Editing a nanobody against a bacterial Single Cache domain

The target is a bacterial Single Cache domain-containing protein: MKHTHGFRKLAVVLAAACLAAGAAWAQGNDDAITREQVVAIVDMAAEAIAADAPGTFVKITSSEHPFVDQQNPALYVFVYDTDVNMMAHPNKSLPGRNYKGKPDVRGKAFRDEIVSGAVANGTGWMDYAYQKPGEAGIFDKTTYYRLTKGSDGKDYVVTSGMYKSK

The starting nanobody, numbered sequentially like the target: QVQLVESGGGLVQPGGSLRLSCAASRSLSSVLLVGWYRQAPGKERESVASHTSDGKINYADSVKGRFTISRDNAKNTVYLQMNSLKPEDTAVYYCTTLEDRDGLYSWGQGTQVTVSS

Predicted complex (target, then binder):
């Protein structure tokens, strides 16, 4: 009873919890985000927007769960309209801005391609070049997008992103 | 929208100095990164210098020791001090801010720097 089973199980659990806690602590765990999680949070938000677009935009911009993942704040949704206006984003300074034609660090107007892809195909993934803060070099990121008609009858493009290396 | 306006470009002789300024229409204290890119004729746009909100600075190898990025958050201004200028530094210089991890860059319209005798 004193020998080892509970201690080994506790040690294994603590080690796993430390790894998870460390990753979630710093800035969310971008390495833990899967394509399936990105699709799932976008699909959930698209349904919420179809039911109540203005209310959902307020919740997204207020960083409310589940539009920001409760376990991993690096996983969240943001919303464009078909003119590439930012309609909702967890960063409150961004809604109301227009990003049409604005390039990534290599000159790709990838948000225009997101919106045109959503209008043409409904859903898809869009890659772009990203300068990761504090690091040398250029990384690839990708954004999943889904066209949805909001409760107000207008079309929106619901998005979430991840690093492509996954 | 965030507007970025570069100034301080011009014609300068090799070995000369210029200081570029970038005035932002919104607070720079809330962005993830401020930086300078340049694009020479016939070349791709390249990063020159970057300065993160937590104080990390990166330079392109071609400019290390000659260029210094700094920021003044009280004035919402980013600077690029360019010393020992060479003809290969001739380019349009762009100020940028990264406002969020979703590639939400704002770009200035650019300022021309020409290093020529």
């Amino acid at each position: 009873m004193k020998h080892t089973h509970g201690f080994r199980k506790l040690a294994v659990v603590l080690a796993a919890a430390c790894l998870a806690a460390g990753a979630a602590w710093a800035q969310g765990n971008d390495d833990a985000i899967t394509r399936e999680q990105v699709v799932a949070i976008v699909d959930m938000a698209a349904e919420a927007i179809a039911a109540d677009a203005p209310g959902t935009f307020v919740k997204i911009t207020s960083s409310e769960h589940p539009f920001v993942d409760q376990q991993n704040p690096a996983l969240y949704v943001f919303v464009y309209d078909t003119d590439v206006n930012m309609m909702a984003h967890p960063n409150k300074s961004l809604p109301g801005r227009n990003y049409k034609g604005k390039p990534d660090v290599r000159g790709k107007a990838f948000r225009d391609e997101i919106v045109s892809g959503a209008v043409a195909n409904g859903t898809g993934w869009m890659d772009y070049a990203y300068q990761k803060p504090g690091e040398a070099g250029i990384f690839d990121k990708t954004t999943y997008y889904r066209l949805t008609k909001g409760s107000d009858g207008k079309d929106y493009v619901v998005t979430s992103g991840m690093y492509k290396s996954k | 929208q965030v507007q970025l306006v570069e100034s301080g470009g011009g014609l300068v002789q090799p070995g000369g100095s210029l200081r570029l300024s970038c005035a932002a229409s919104r607070s720079l204290s809330s962005v993830l990164l401020v930086g300078w890119y340049r694009q020479a004729p016939g070349k791709e746009r390249e990063s020159v210098a970057s300065h993160t909100s937590d104080g990390k600075i990166n330079y392109a190898d071609s400019v290390k020791g000659r260029f210094t990025i700094s920021r003044d958050n009280a004035k919402n201004t980013v600077y690029l001090q360019m010393n020992s200028l060479k003809p290969e530094d001739t380019a349009v210089y762009y100020c940028t801010t990264l406002e969020d991890r979703d590639g939400l860059y704002s770009w200035g319209q650019g300022t021309q720097v020409t290093v020529s005798s």

All structures and binding effects here are computed predictions, not measurements.

Judged against the starting design, our first reference, L33M confers diminished predicted binding. Leu33, in the binder's CDR1, packs on the target's Gln131 and Pro133, whereas methionine keeps only Pro133. The binder's Asp102 also loses its hydrogen bond to target His89, and new CDR1 and CDR3 contacts around target Ala26 apparently do not compensate.

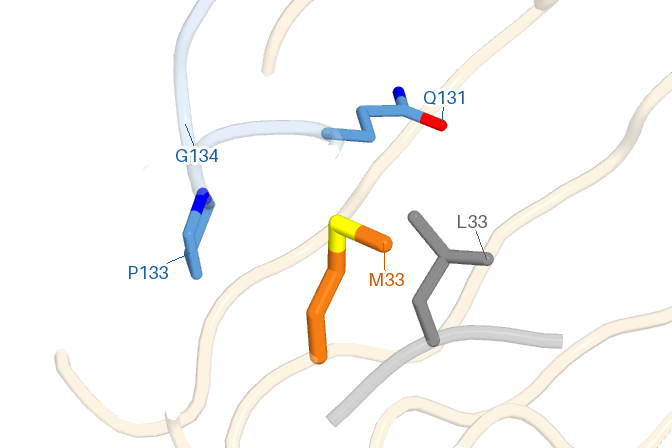
L33M, with the old side chain gray, the new one orange, and target Gln131, Pro133 and Gly134 blue. Dashes in these pictures mark polar contacts in a single prediction; the text counts only contacts that most of the models share.

The thing to know about D100E is that it greatly weakens the predicted interaction. Asp100, in CDR3, hydrogen-bonds to target His89 and Asn91 and packs on Leu94. Glutamate keeps the charge, yet the mutant cannot be placed reliably, suggesting that this site has little tolerance for an extra methylene.

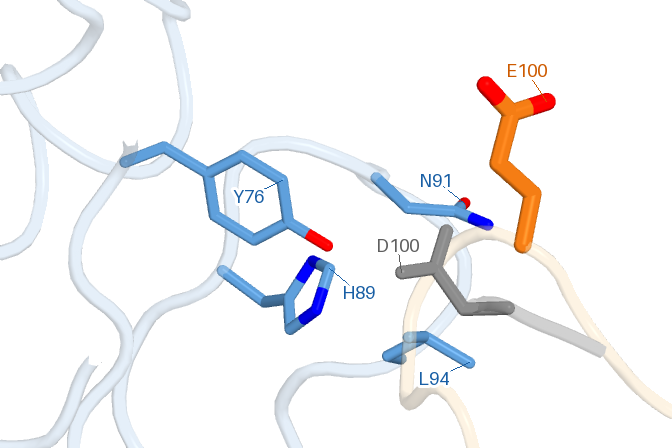
D100E laid onto the reference pose, with target Tyr76, His89, Asn91 and Leu94.

Think of L98I with L104E as a large predicted downgrade. In the reference CDR3, Leu98 packs on target Tyr130 and Pro133, and Leu104 on Leu94, Tyr99 and Arg111. No dependable pose emerges. A charge on a largely hydrophobic patch could be costly, but so could isoleucine's different branching.

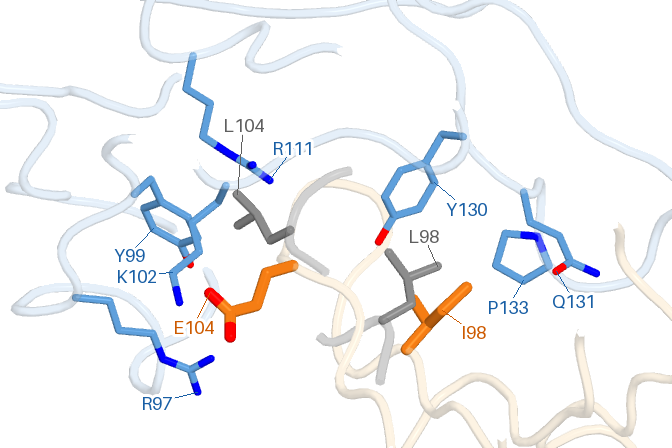
L98I and L104E near target Tyr99, Arg111, Tyr130 and Pro133.

The mutant with L33S and L98Q is predicted to be a weaker binder than the reference. Both leucines rest on target Pro133, which their polar replacements only graze. The pose shifts, and the binder's framework residues Tyr37 and Ser47 lose their hydrogen bonds to target Gln131. This surface seems to prefer nonpolar cover.

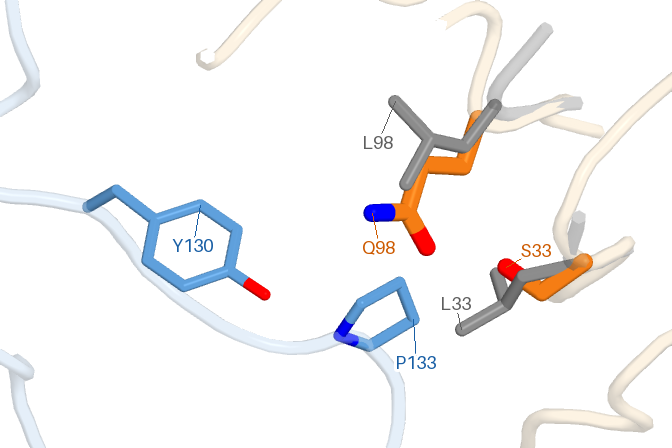
L33S and L98Q, the old binder laid onto the new pose, with target Tyr130 and Pro133.

With R26E, K56E and L98Y in place, the binder is expected to bind far more loosely. Reversing the charge of CDR1's Arg26 could relieve repulsion from target Arg97. However, CDR2's Lys56, which packs on target Gly134, is reversed too, and Leu98 becomes much bulkier. The pose is too uncertain to separate these effects.

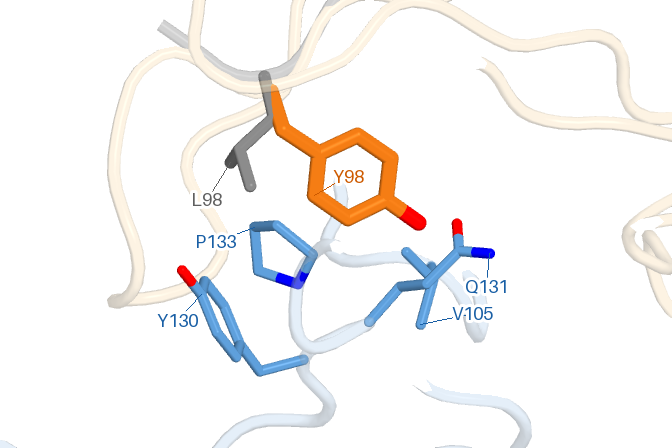
L98Y laid onto the reference pose, with target Val105, Tyr130, Gln131 and Pro133.

The mutant combining L98Y and R101Y has been compared with the reference, and its predicted binding is far worse. Arg101, in CDR3, packs on target Ala74 and Tyr76, and its backbone hydrogen-bonds to Lys141. Again the placement is unreliable. Both mutants carrying L98Y fare badly, hinting at crowding, though neither tests it alone.

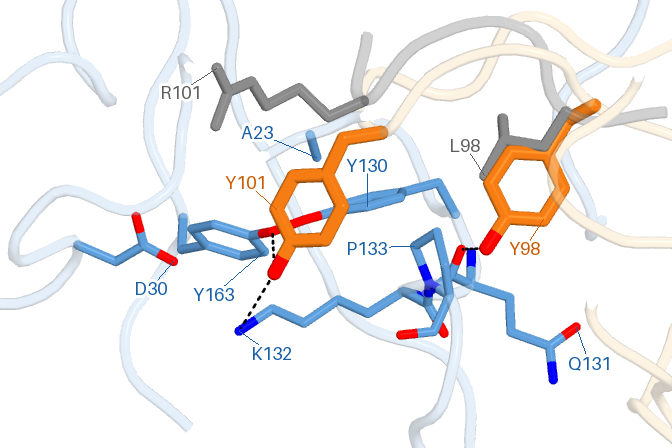
L98Y and R101Y with target Tyr130, Gln131, Lys132 and Pro133.

Judged against the reference, T52S with R101E confers improved predicted binding. Ser52, in CDR2, packs on target Pro133 as threonine did. The pose shifts, and Glu101 trades arginine's partners for a hydrogen bond to target Asn91 and a backbone one to Tyr130. The binder's Asp100 takes over from Glu99 in a salt bridge with target Arg97, and hydrogen-bonds to Tyr99. The reorganized CDR3 plausibly explains the gain, and both edits enter the reference.

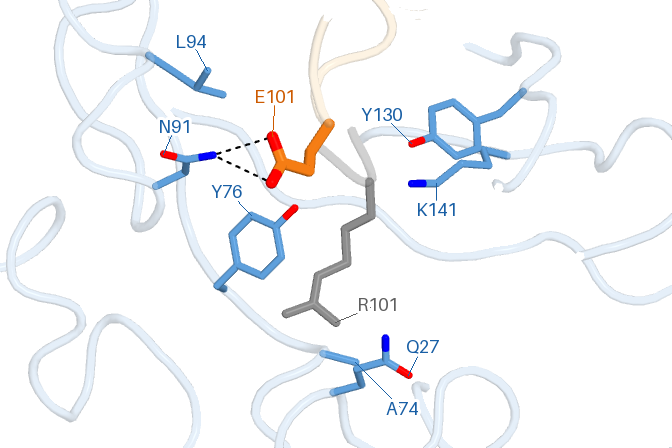
R101E with target Ala74, Tyr76, Asn91, Tyr130 and Lys141.

What matters about D54A, L104F and Y105R is that together they sharply weaken the modelled interaction. In CDR2, position 54 loses a marginal touch on target Gly134. In CDR3, Phe104 still packs on target Tyr99 and Lys102, while Arg105 still reaches Val105 and Gln131. Such similar contacts do not explain the drop.

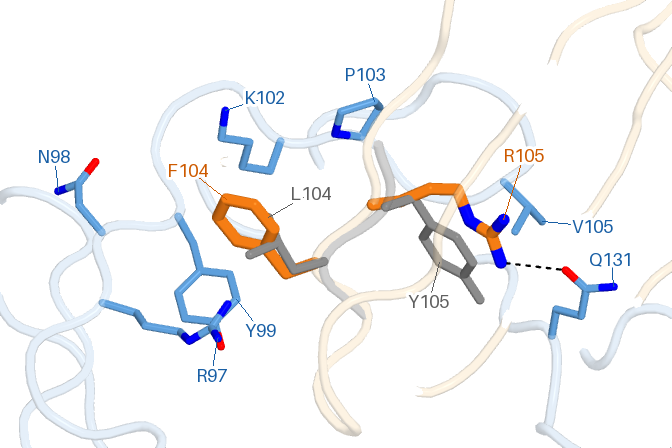
L104F and Y105R with target Tyr99, Lys102, Val105 and Gln131.

Think of E101K with D102T as a major downgrade to expected binding. The reference's Asp102 forms a salt bridge with target Arg111 and hydrogen-bonds to Tyr80. These edits remove that charge and reverse its neighbour's, leaving no credible pose. Acidic side chains probably suit a site flanked by target Arg97 and Arg111.

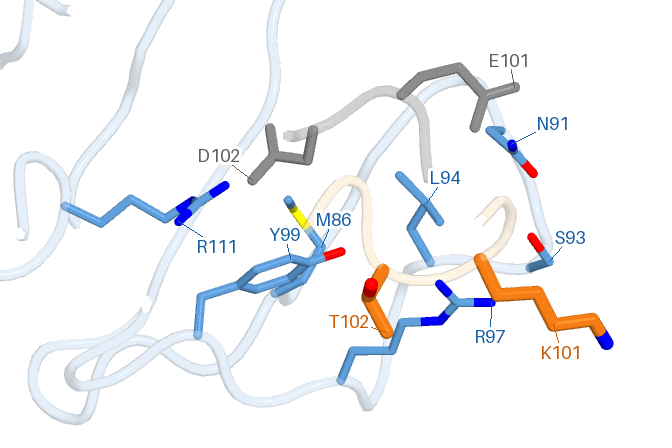
E101K and D102T laid onto the reference pose, with target Met86, Asn91, Arg97 and Arg111.

The mutant carrying L33R, D100E and E101P is modelled as a much weaker binder than the reference, and its position is unresolved. Arginine brings charge to a packing site beside target Gln131, and proline constrains CDR3 while removing the side chain that bonds to target Asn91. D100E, already unfavorable alone in the earlier pose, may contribute too.

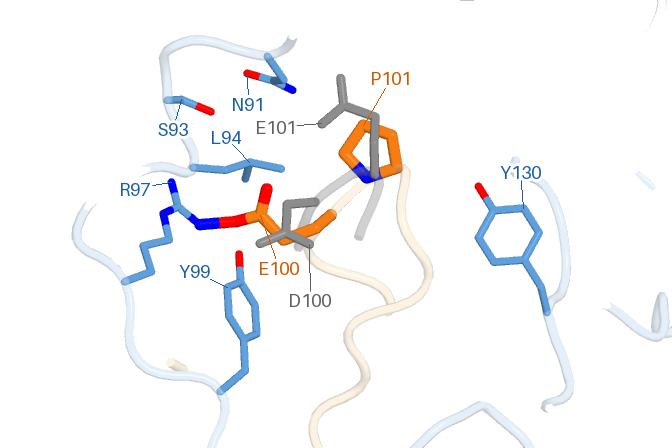
D100E and E101P with target Asn91, Leu94, Arg97 and Tyr99.

Once L33M is made in the current reference, the binder is predicted to bind more tightly. Here Leu33 packs only on target Gln131, while the longer, flexible methionine also reaches Pro133. The same edit cost a contact in the starting design, so its value appears to depend on the pose. Met33 is carried forward.

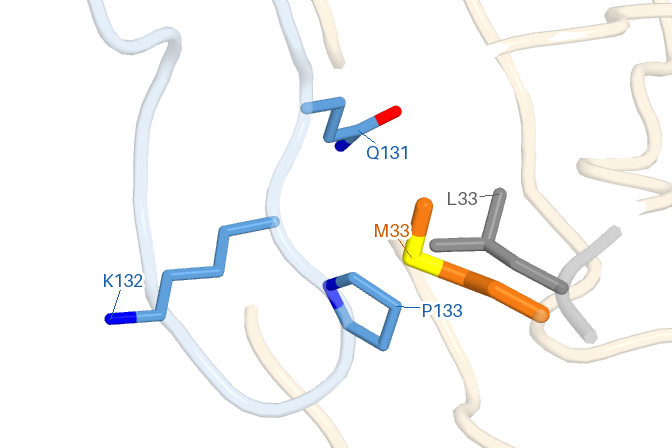
L33M with target Gln131, Lys132 and Pro133.

The mutant with M33W, D102E and Y105T has been weighed against the reference, and its computed binding is better. Trp33 keeps target Gln131 and Pro133, adds Val105, and hydrogen-bonds to Gln131's backbone. Glu102 gives up the salt bridge with target Arg111, but hydrogen-bonds to Tyr76 and His89 and packs on Phe78. Thr105 leaves target Val105 and Gln131 for a hydrogen bond to Pro103's backbone, so tryptophan may be filling in for the departed tyrosine. The credit cannot be divided, and all three edits join the reference.

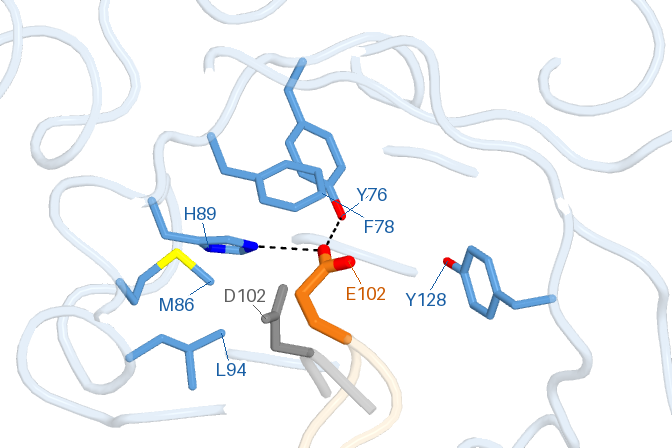
D102E, the old binder laid onto the new pose, with target Tyr76, Phe78, Met86 and His89.

Set against this reference, N58P with L104I confers reduced predicted binding. Asn58, in CDR2, hydrogen-bonds to the backbone of target Gly134. Proline packs along that loop but cannot donate such a bond, although the binder's Ser52 picks one up. Ile104 keeps leucine's partners, target Tyr99 and Lys102, so the contacts offer no clear explanation.

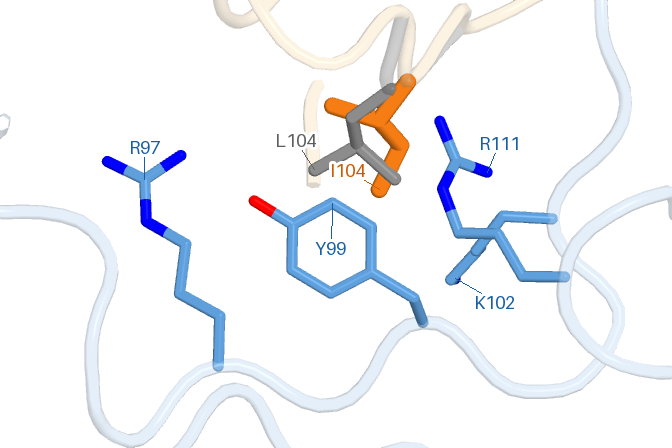
L104I with target Arg97, Tyr99, Lys102 and Arg111.

The point about L32W, W33V and E102L is that they severely weaken the predicted interaction. CDR1's Leu32, which packs on target Pro133, gains bulk, while valine lacks Trp33's reach. Leucine at 102 cannot make glutamate's side-chain hydrogen bonds to target Tyr76 and His89. With no trustworthy pose, any of these could be responsible.

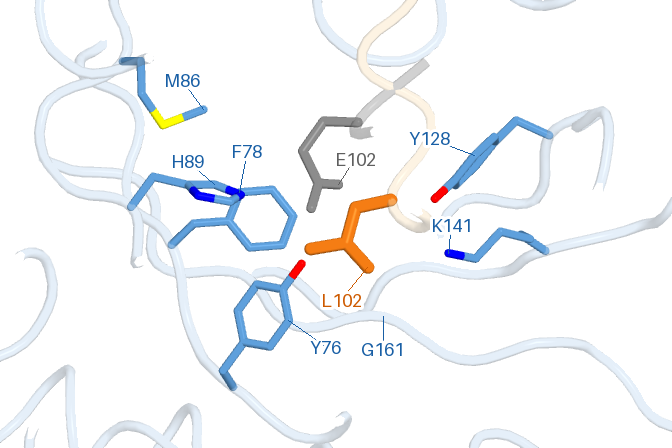
E102L with target Tyr76, Phe78, Met86 and His89.

Think of E101D with G103T as a steep downgrade to modelled binding, with no settled pose. Aspartate may be too short to reach target Asn91. CDR3's Gly103 hydrogen-bonds to target Arg111 through its backbone, and a branched threonine may not fit that turn.

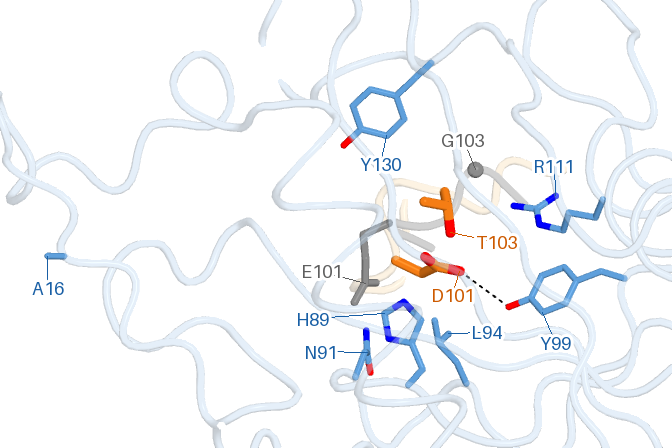
E101D and G103T with target His89, Asn91, Arg111 and Tyr130.

The best design overall carries L33W, T52S, R101E, D102E and Y105T. It has a confidently modelled interface and is predicted to bind far better than the start.

Its sequence is: QVQLVESGGGLVQPGGSLRLSCAASRSLSSVLWVGWYRQAPGKERESVASHSSDGKINYADSVKGRFTISRDNAKNTVYLQMNSLKPEDTAVYYCTTLEDEEGLTSWGQGTQVTVSS

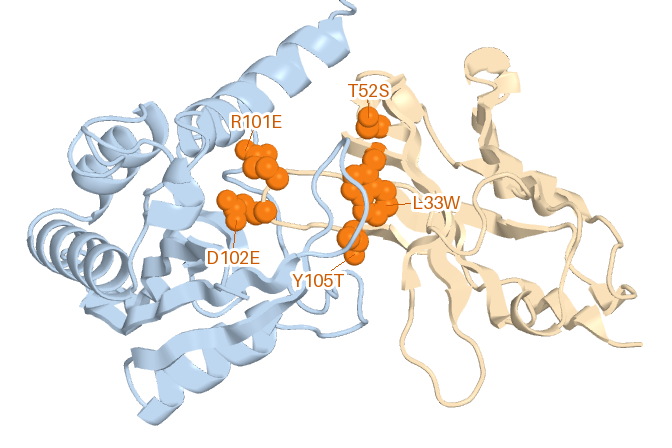
The final complex, target pale blue and binder pale orange, with side chains that differ from the start as orange spheres.

Against this target, the predictions favor an acidic CDR3 tip with well-matched side-chain lengths. The binder's Asp100 pairs with target Arg97 and Tyr99, Glu101 with Asn91, and Glu102 with Tyr76 and His89, while Gly103 offers its backbone to Arg111. They also favor hydrophobic cover for the target's stretch from Tyr130 to Pro133, supplied by the binder's Leu32, Trp33 and Leu98, with Tyr37 and Ser50 hydrogen-bonding to target Gln131. The binder's Leu104 lies on target Tyr99 and Lys102, and its Asn58 bonds to the backbone of target Gly134.

The clearest thing to avoid is glutamate at binder position 100. The predictions also disfavor small polar or charged residues at 33, loss of the acid at 102, and replacements for Leu98, Gly103 or Leu104, though all of that evidence comes from combined edits.